# Shaping a minibinder for a Staphylococcus DUF1381 protein

Target, a DUF1381 domain-containing protein from Staphylococcus: MLERKEQSFYLVEVDKETGKEYPMQKVYNGSAFSRTTSTFNAYKFDTSEKAKSACQLQNNMNEMFGETSIVYYAEENITRTLFNETGENIDNDTTESTSTQ

Starting minibinder, 93 residues: MTPVEMVRELFGYLAEQGLGLFKENIDPEIAANLASLQGKSPEEMFDRSRAFLQRLIRERGLRPSPHMVDRHAMFLVRVAMHAERERLARAAQ

Backbone model:
Amino acid sequence: MLERKEQSFYLVEVDKETGKEYPMQKVYNGSAFSRTTSTFNAYKFDTSEKAKSACQLQNNMNEMFGETSIVYYAEENITRTLFNETGENIDNDTTESTSTQ
Amino acid sequence: MTPVEMVRELFGYLAEQGLGLFKENIDPEIAANLASLQGKSPEEMFDRSRAFLQRLIRERGLRPSPHMVDRHAMFLVRVAMHAERERLARAAQ
Repeated sequence: MLERKEQSFYLVEVDKETGKEYPMQKVYNGSAFSRTTSTFNAYKFDTSEKAKSACQLQNNMNEMFGETSIVYYAEENITRTLFNETGENIDNDTTESTSTQ
Repeated sequence: MTPVEMVRELFGYLAEQGLGLFKENIDPEIAANLASLQGKSPEEMFDRSRAFLQRLIRERGLRPSPHMVDRHAMFLVRVAMHAERERLARAAQ
């Protein structure tokens, strides 16, 4: 069954001078993070606590190395709704089907 | 903060996560490794740092996971790259 709701967390590095936002992927066999251009490529954490901990480490390293970028963690919630060819939602379970054929 | 002190702080983060490799002071070994990385590519820095750590691990009879070794090696590379950047920036003054 196609998942209707998904939640994941990932890191986003923001350049303070330009405001550009970069999702972060894992590199070097998962030992480091680097910028990427697509949230699809971002490493996904399954809890906010893991993402928060990684975020703190990345910011501590940025400060140590004199980098101006700031890292945030993002919560991503995806909702998928399927409609039939006449535009009816096929997953409506809180009310009986609104379509009376 | 010196490069050796940076490495110690970063290794400290790993120890707090239960991933620490060494309990004793290895600052002289860290300094020697960092010096050996000057002018190398990031890939060569990583390979050299992994070999350095695996040698210390073998000498001490430790049995860490490969993940622990890679995390420590990457921190050595990050500090070495930062030190190289600092050195080049001063030379360009």

The site has two parts. A target helix presents L57, N60, M61, M64 and F65, a largely hydrophobic surface met by binder helices 1 and 4. Beside it, a stretch of loop and strand carries target Y28, N29, G30, S31 and A32.

Every structure and outcome here reflects a computed picture of the interface, and none comes from an experiment. Each candidate makes one substitution in the template, the best binder design up to that point.

## Helix 4 across the site

Is H82A predicted to strengthen binding to the target?

Result: No, predicted binding gets weaker. Binder H82 rests against target F65, and alanine is probably too short to cover that ring. The candidate cannot be placed reliably on the target.

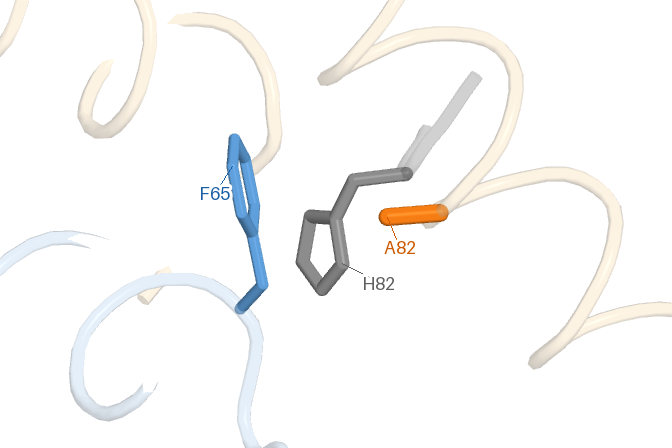
H82A beside target F65, with the old side chain in gray, the new one in orange and the target in blue. Each close-up shows one of several predicted models, with close polar atoms joined by dashes; the description keeps to bonds found in a majority of the models.

Is the design a worse binder than the template after R71E, as modelled?

Result: Yes, it is predicted to bind worse. Binder R71 lies against target S31, while the glutamate version has no dependable placement. A negative charge may be unwelcome here.

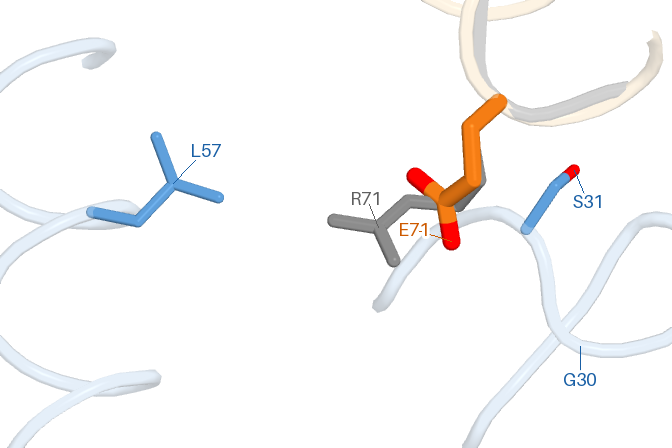
R71E overlaid on the template's pose, near target G30, S31 and L57.

Relative to the template, would D70Y be expected to raise or lower binding?

Result: Lower it, most likely. Binder D70 only grazes target N29 and S31. A bulky ring might crowd this region, although the candidate's position is too uncertain to tell.

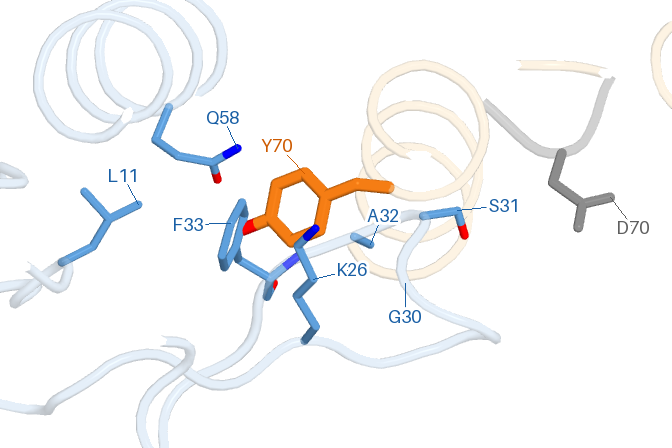
D70Y overlaid on the template's pose, with target residues including K26, S31 and F33.

Does M74K strengthen or weaken the modelled complex?

Result: It weakens the modelled complex. Binder M74 nestles against target Y28, S31 and A32. Lysine gives no clear arrangement, perhaps because burying its charge costs more than burying methionine's nonpolar tip.

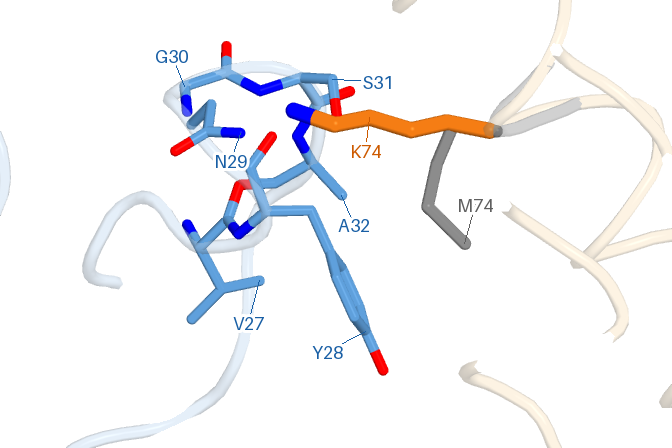
M74K overlaid on the template's pose, along target V27 through A32.

Is complex formation predicted to be favoured or disfavoured by R85A?

Result: Neither; the prediction is about the same. Alanine cannot keep the salt bridge from binder R85 to target E67, which suggests that the pairing adds little, though the candidate's placement is uncertain. The starting design remains the template.

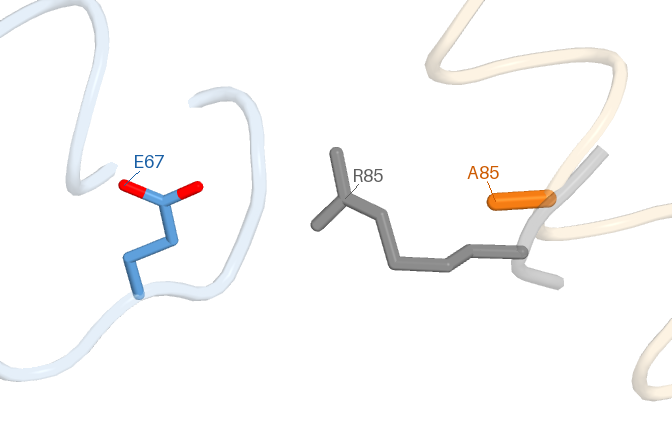
R85A beside target E67.

Is F75V expected to strengthen binding?

Result: Yes, it strengthens predicted binding. Binder F75 presses on target M61, whereas valine meets target L57 and the binder shifts its position. Binder Y13 gains contact with target Q56, binder L14 reaches target L57, and binder Q17 forms a hydrogen bond to target S53. The smaller hydrophobic side chain plausibly lets helix 1 settle along more of the target helix. F75V is carried forward.

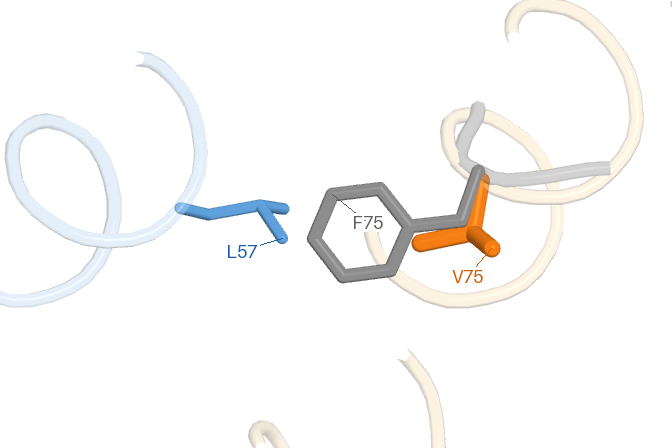
F75V beside target L57, with the previous binder overlaid on the new pose.

## Helix 3 and the target loop

Does F46A leave a worse predicted binder than the template?

Result: No, it is predicted to bind far better. Binder F46 leans on target N29 and S31, while alanine sits against target Y28. Binder R50 gains a hydrogen bond to the backbone of target G30, and binder D70 gains a salt bridge with target K26. Removing the ring appears to make room for the loop and let these polar partners meet. F46A joins F75V in the template.

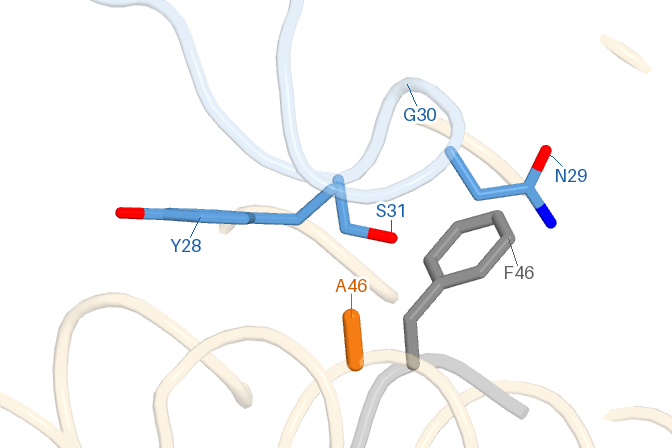
F46A with target Y28, N29, G30 and S31.

Would R50T be expected to raise or lower binding relative to the template?

Result: Lower it sharply, most likely. Binder R50 forms hydrogen bonds to target S31 and to the backbone of target N29 and G30. Threonine lacks arginine's reach and its several hydrogen bond donors, which may explain why no convincing complex emerges.

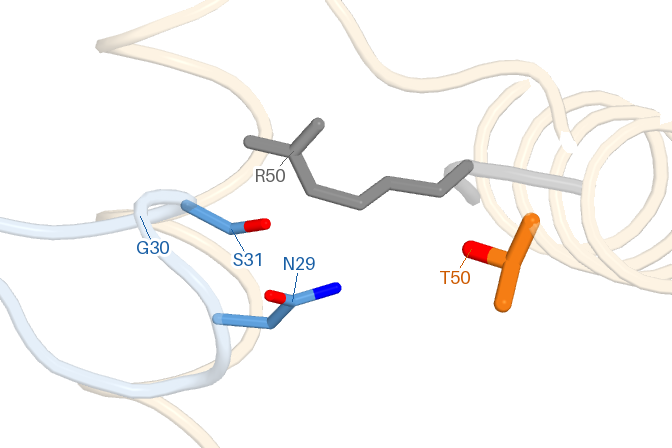
R50T overlaid on the template's pose, beside target N29, G30 and S31.

## Contacts from helices 4 and 1

Does M74S strengthen or weaken the predicted complex?

Result: It weakens the predicted complex. In this template, binder M74 fits against target S31 and F33. Serine merely brushes target S31, A32, Q58 and M61, so it probably leaves the space between strand and helix underfilled.

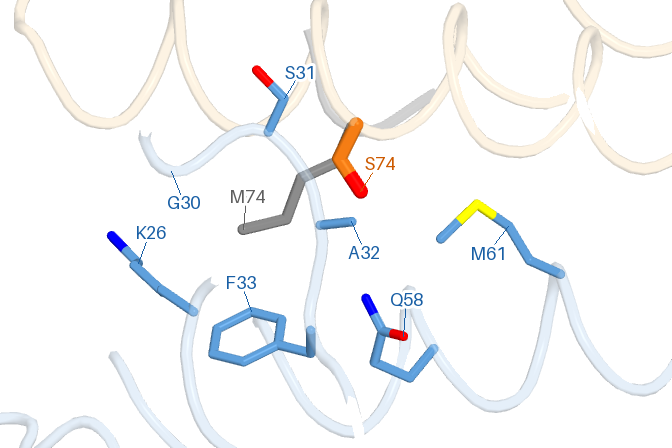
M74S among target residues including S31, F33, Q58 and M61.

Is complex formation expected to be favoured or disfavoured by Q17L?

Result: Strongly disfavoured, in the prediction. Binder Q17 makes hydrogen bonds to target S53 and Q56. Leucine's hydrocarbon side chain may be a poor match for these polar neighbours, but there is no reliable structure to confirm that.

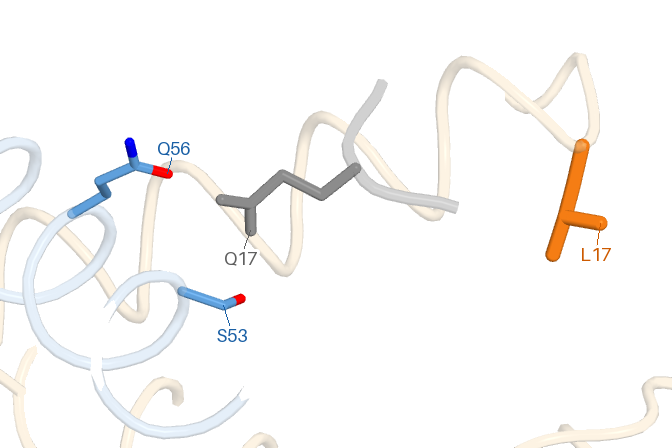
Q17L overlaid on the template's pose, beside target S53 and Q56.

Does Y13Q strengthen computed binding?

Result: No, computed binding stays about the same. Binder Y13 lies across target Q56, L57 and N60. Glutamine keeps only the contact with target N60 but adds a hydrogen bond to it, possibly offsetting the lost packing. The template keeps tyrosine.

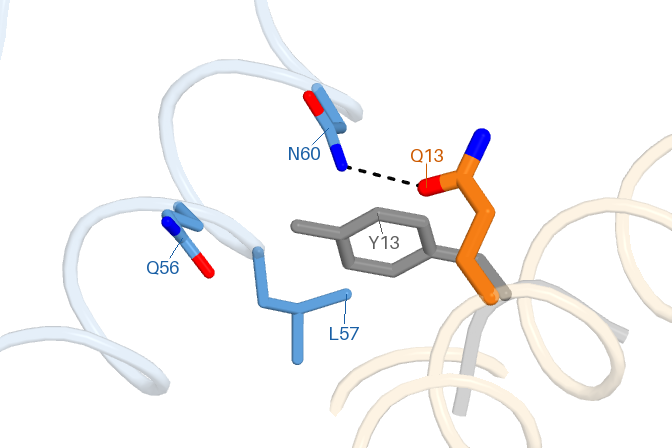
Y13Q with target Q56, L57 and N60.

## Around target Y28

Is the design predicted to bind worse than the template after A46Q?

Result: Yes, predicted binding is far worse. Binder A46 touches target Y28, while glutamine contacts target S31 and bonds to the backbone of target N29. Binder R50 loses its hydrogen bonds to the backbone of target N29 and G30. Like phenylalanine, glutamine seems to intrude where R50 meets the loop, so a new hydrogen bond can accompany a poorer overall fit.

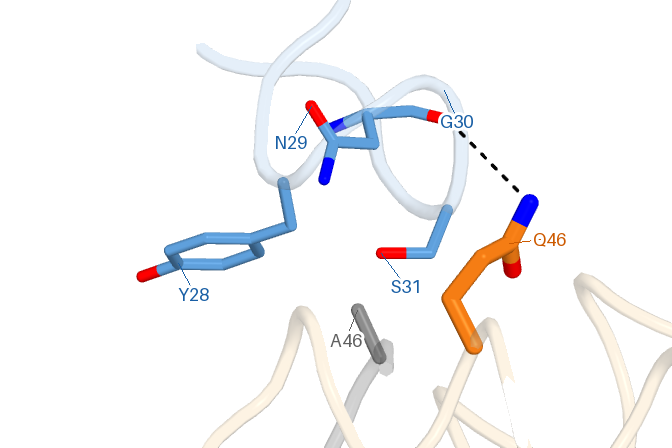
A46Q with target Y28, N29, G30 and S31.

Compared with the template, would E43V be expected to raise or lower binding?

Result: Neither; it would likely leave binding unchanged. Binder E43 scarcely reaches target Y28, and valine makes fuller contact with it. That added packing brings no evident benefit, and the template keeps glutamate.

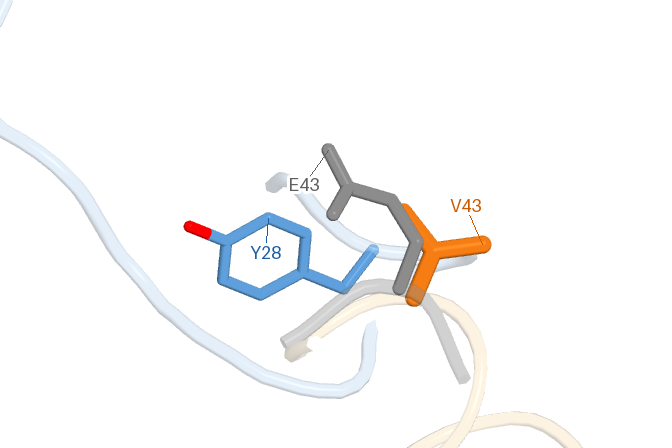
E43V beside target Y28.

## The target helix and its neighbouring strand

Does M74E strengthen or weaken the computed complex?

Result: It greatly weakens the computed complex. Binder M74 contacts target S31 and F33, whereas the glutamate candidate has no trustworthy placement. Together with the lysine result, this suggests that the position tolerates neither charge.

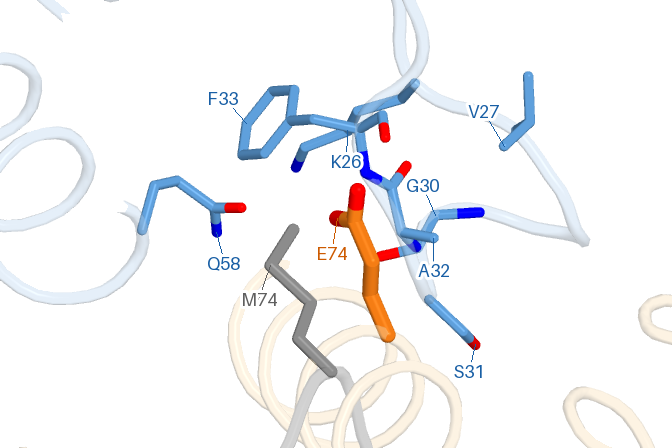
M74E overlaid on the template's pose, with target residues including K26, S31 and F33.

Is modelled complex formation favoured or disfavoured by Q17N?

Result: Neither; modelled formation is essentially unaffected. The shorter asparagine gives up binder Q17's hydrogen bonds to target S53 and Q56 and only skims the latter. Binder Y13 also loses contact with target Q56. Those bonds therefore look dispensable, pointing to leucine's nonpolar character or shape as the likelier problem in Q17L.

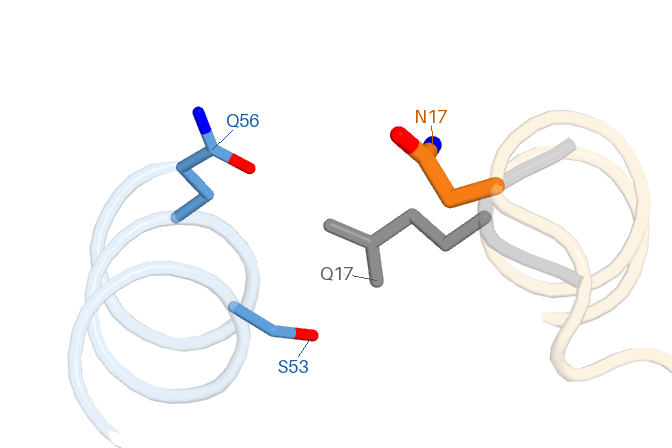
Q17N with target S53 and Q56.

Is Q17D predicted to strengthen binding?

Result: No, predicted binding stays about the same. Aspartate keeps a hydrogen bond to target S53 but not to target Q56. Binder Y13 loses contact with target Q56 and L57, while binder L10 picks up target N60 and binder M74 picks up target A32. These changes may balance out, and the template retains glutamine.

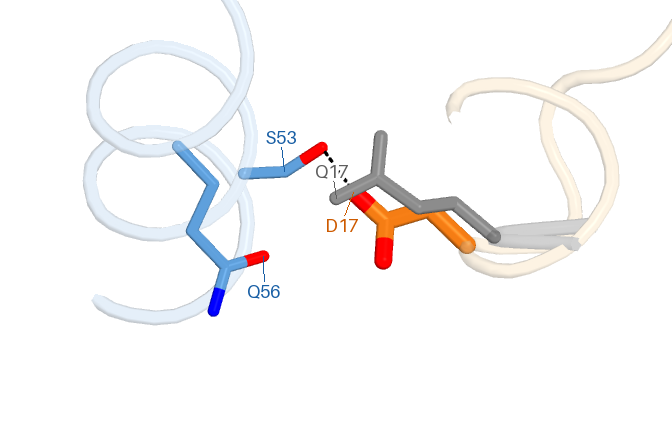
Q17D with target S53 and Q56.

Is the design a worse binder than the template after R78V, as computed?

Result: Yes, it is predicted to bind far worse. Binder R78 stretches over target M61 and F65 and makes a hydrogen bond to target N62. Valine can supply neither the long stem nor the polar tip, a likely reason that the candidate finds no well-defined position.

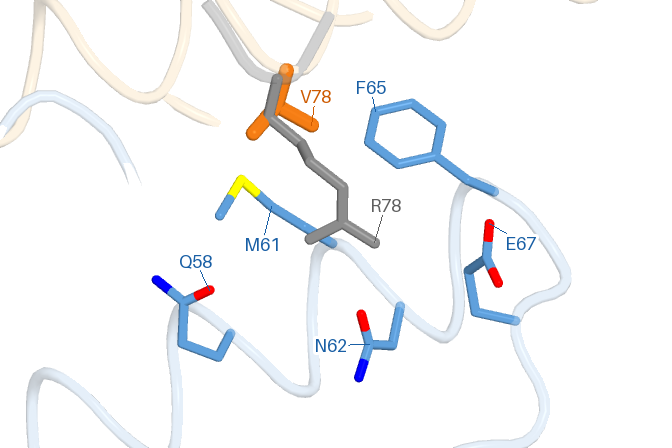
R78V overlaid on the template's pose, near target Q58, M61, N62, F65 and E67.

Relative to the template, would R71L be expected to raise or lower binding?

Result: Raise it greatly, most likely. In this template, binder R71 lies along target S53, A54 and L57, with hydrogen bonds to target S53 and the backbone of target K50. Leucine keeps just the contacts with target A54 and L57, a nonpolar patch that plausibly suits it better than a charged side chain.

Nearby, binder H67 gains contact with target F45 and a hydrogen bond to target S53, and binder D70 meets target G30. The gain comes even though binder Q17 loses its hydrogen bonds to target S53 and Q56, and binder R50 loses its bond to the backbone of target G30. R71L enters the template.

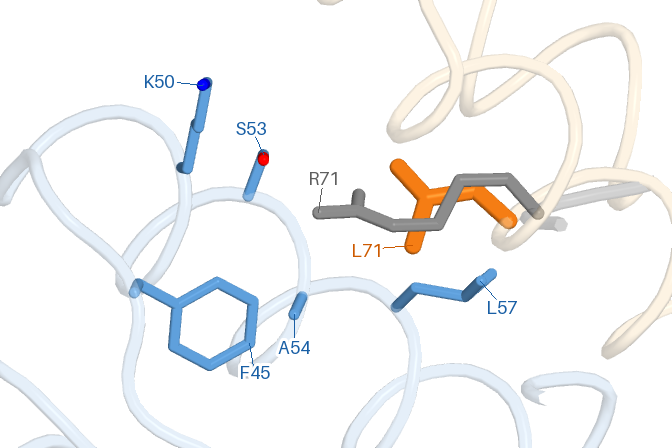
R71L with target F45, K50, S53, A54 and L57.

Does M74I strengthen or weaken the modelled complex?

Result: It does neither, in the prediction. Binder M74 now contacts target K26, S31, A32 and F33. Isoleucine keeps target S31 and F33 and adds target M61, while binder D70 loses contact with target G30. A nonpolar side chain of similar size apparently fills the space about as well. The template keeps methionine.

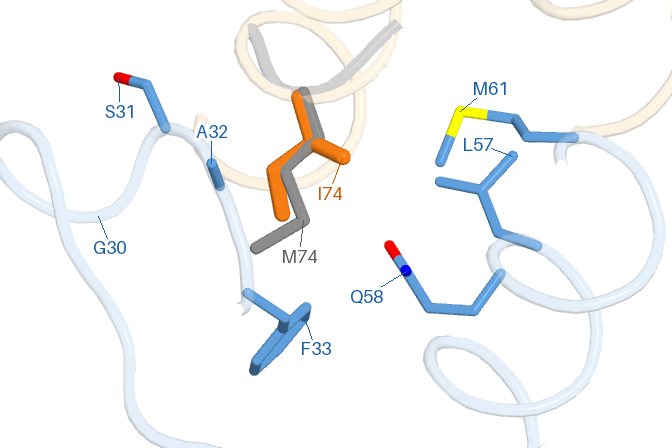
M74I among target residues including S31, A32, F33 and M61.

## The interface as a whole

The best design carries F46A, R71L and F75V. It is predicted to bind far better than the start, with a confidently modelled interface.

Final minibinder: MTPVEMVRELFGYLAEQGLGLFKENIDPEIAANLASLQGKSPEEMADRSRAFLQRLIRERGLRPSPHMVDLHAMVLVRVAMHAERERLARAAQ

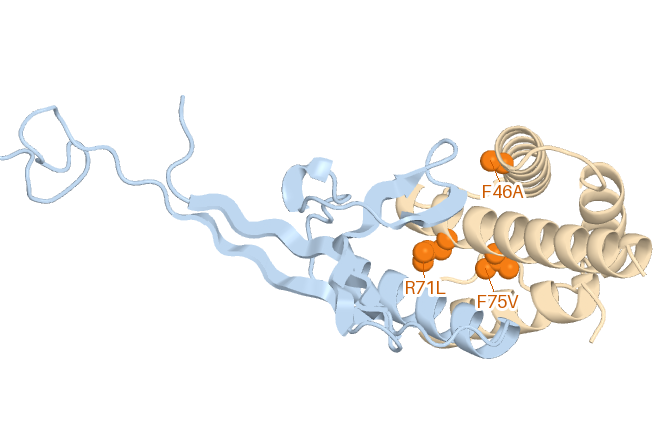
The whole final complex, with the target in pale blue, the binder in pale orange and the side chains of binder A46, L71 and V75 as orange spheres.

Along the target helix, the predictions favour aliphatic side chains at binder positions 71 and 75, both meeting target L57. Binder M6 and L10 cover the patch formed by target M61, M64 and F65, though neither is varied here. Binder R78 and H82 appear to need their reach to target F65, and R78 also bonds to target N62 and E67.

At the loop and strand, they favour a small residue at binder position 46, arginine at 50 for hydrogen bonding, aspartate at 70 opposite target K26, and a medium-sized nonpolar residue at 74. Binder position 17 accepts several polar residues, and positions 13, 43 and 85 each tolerate the one alternative tried.

In the binder, the predictions argue against bulk at 46, aromatic rings at 70 and 75, charge at 71 and 74, leucine at 17, and short side chains at 50, 74, 78 and 82.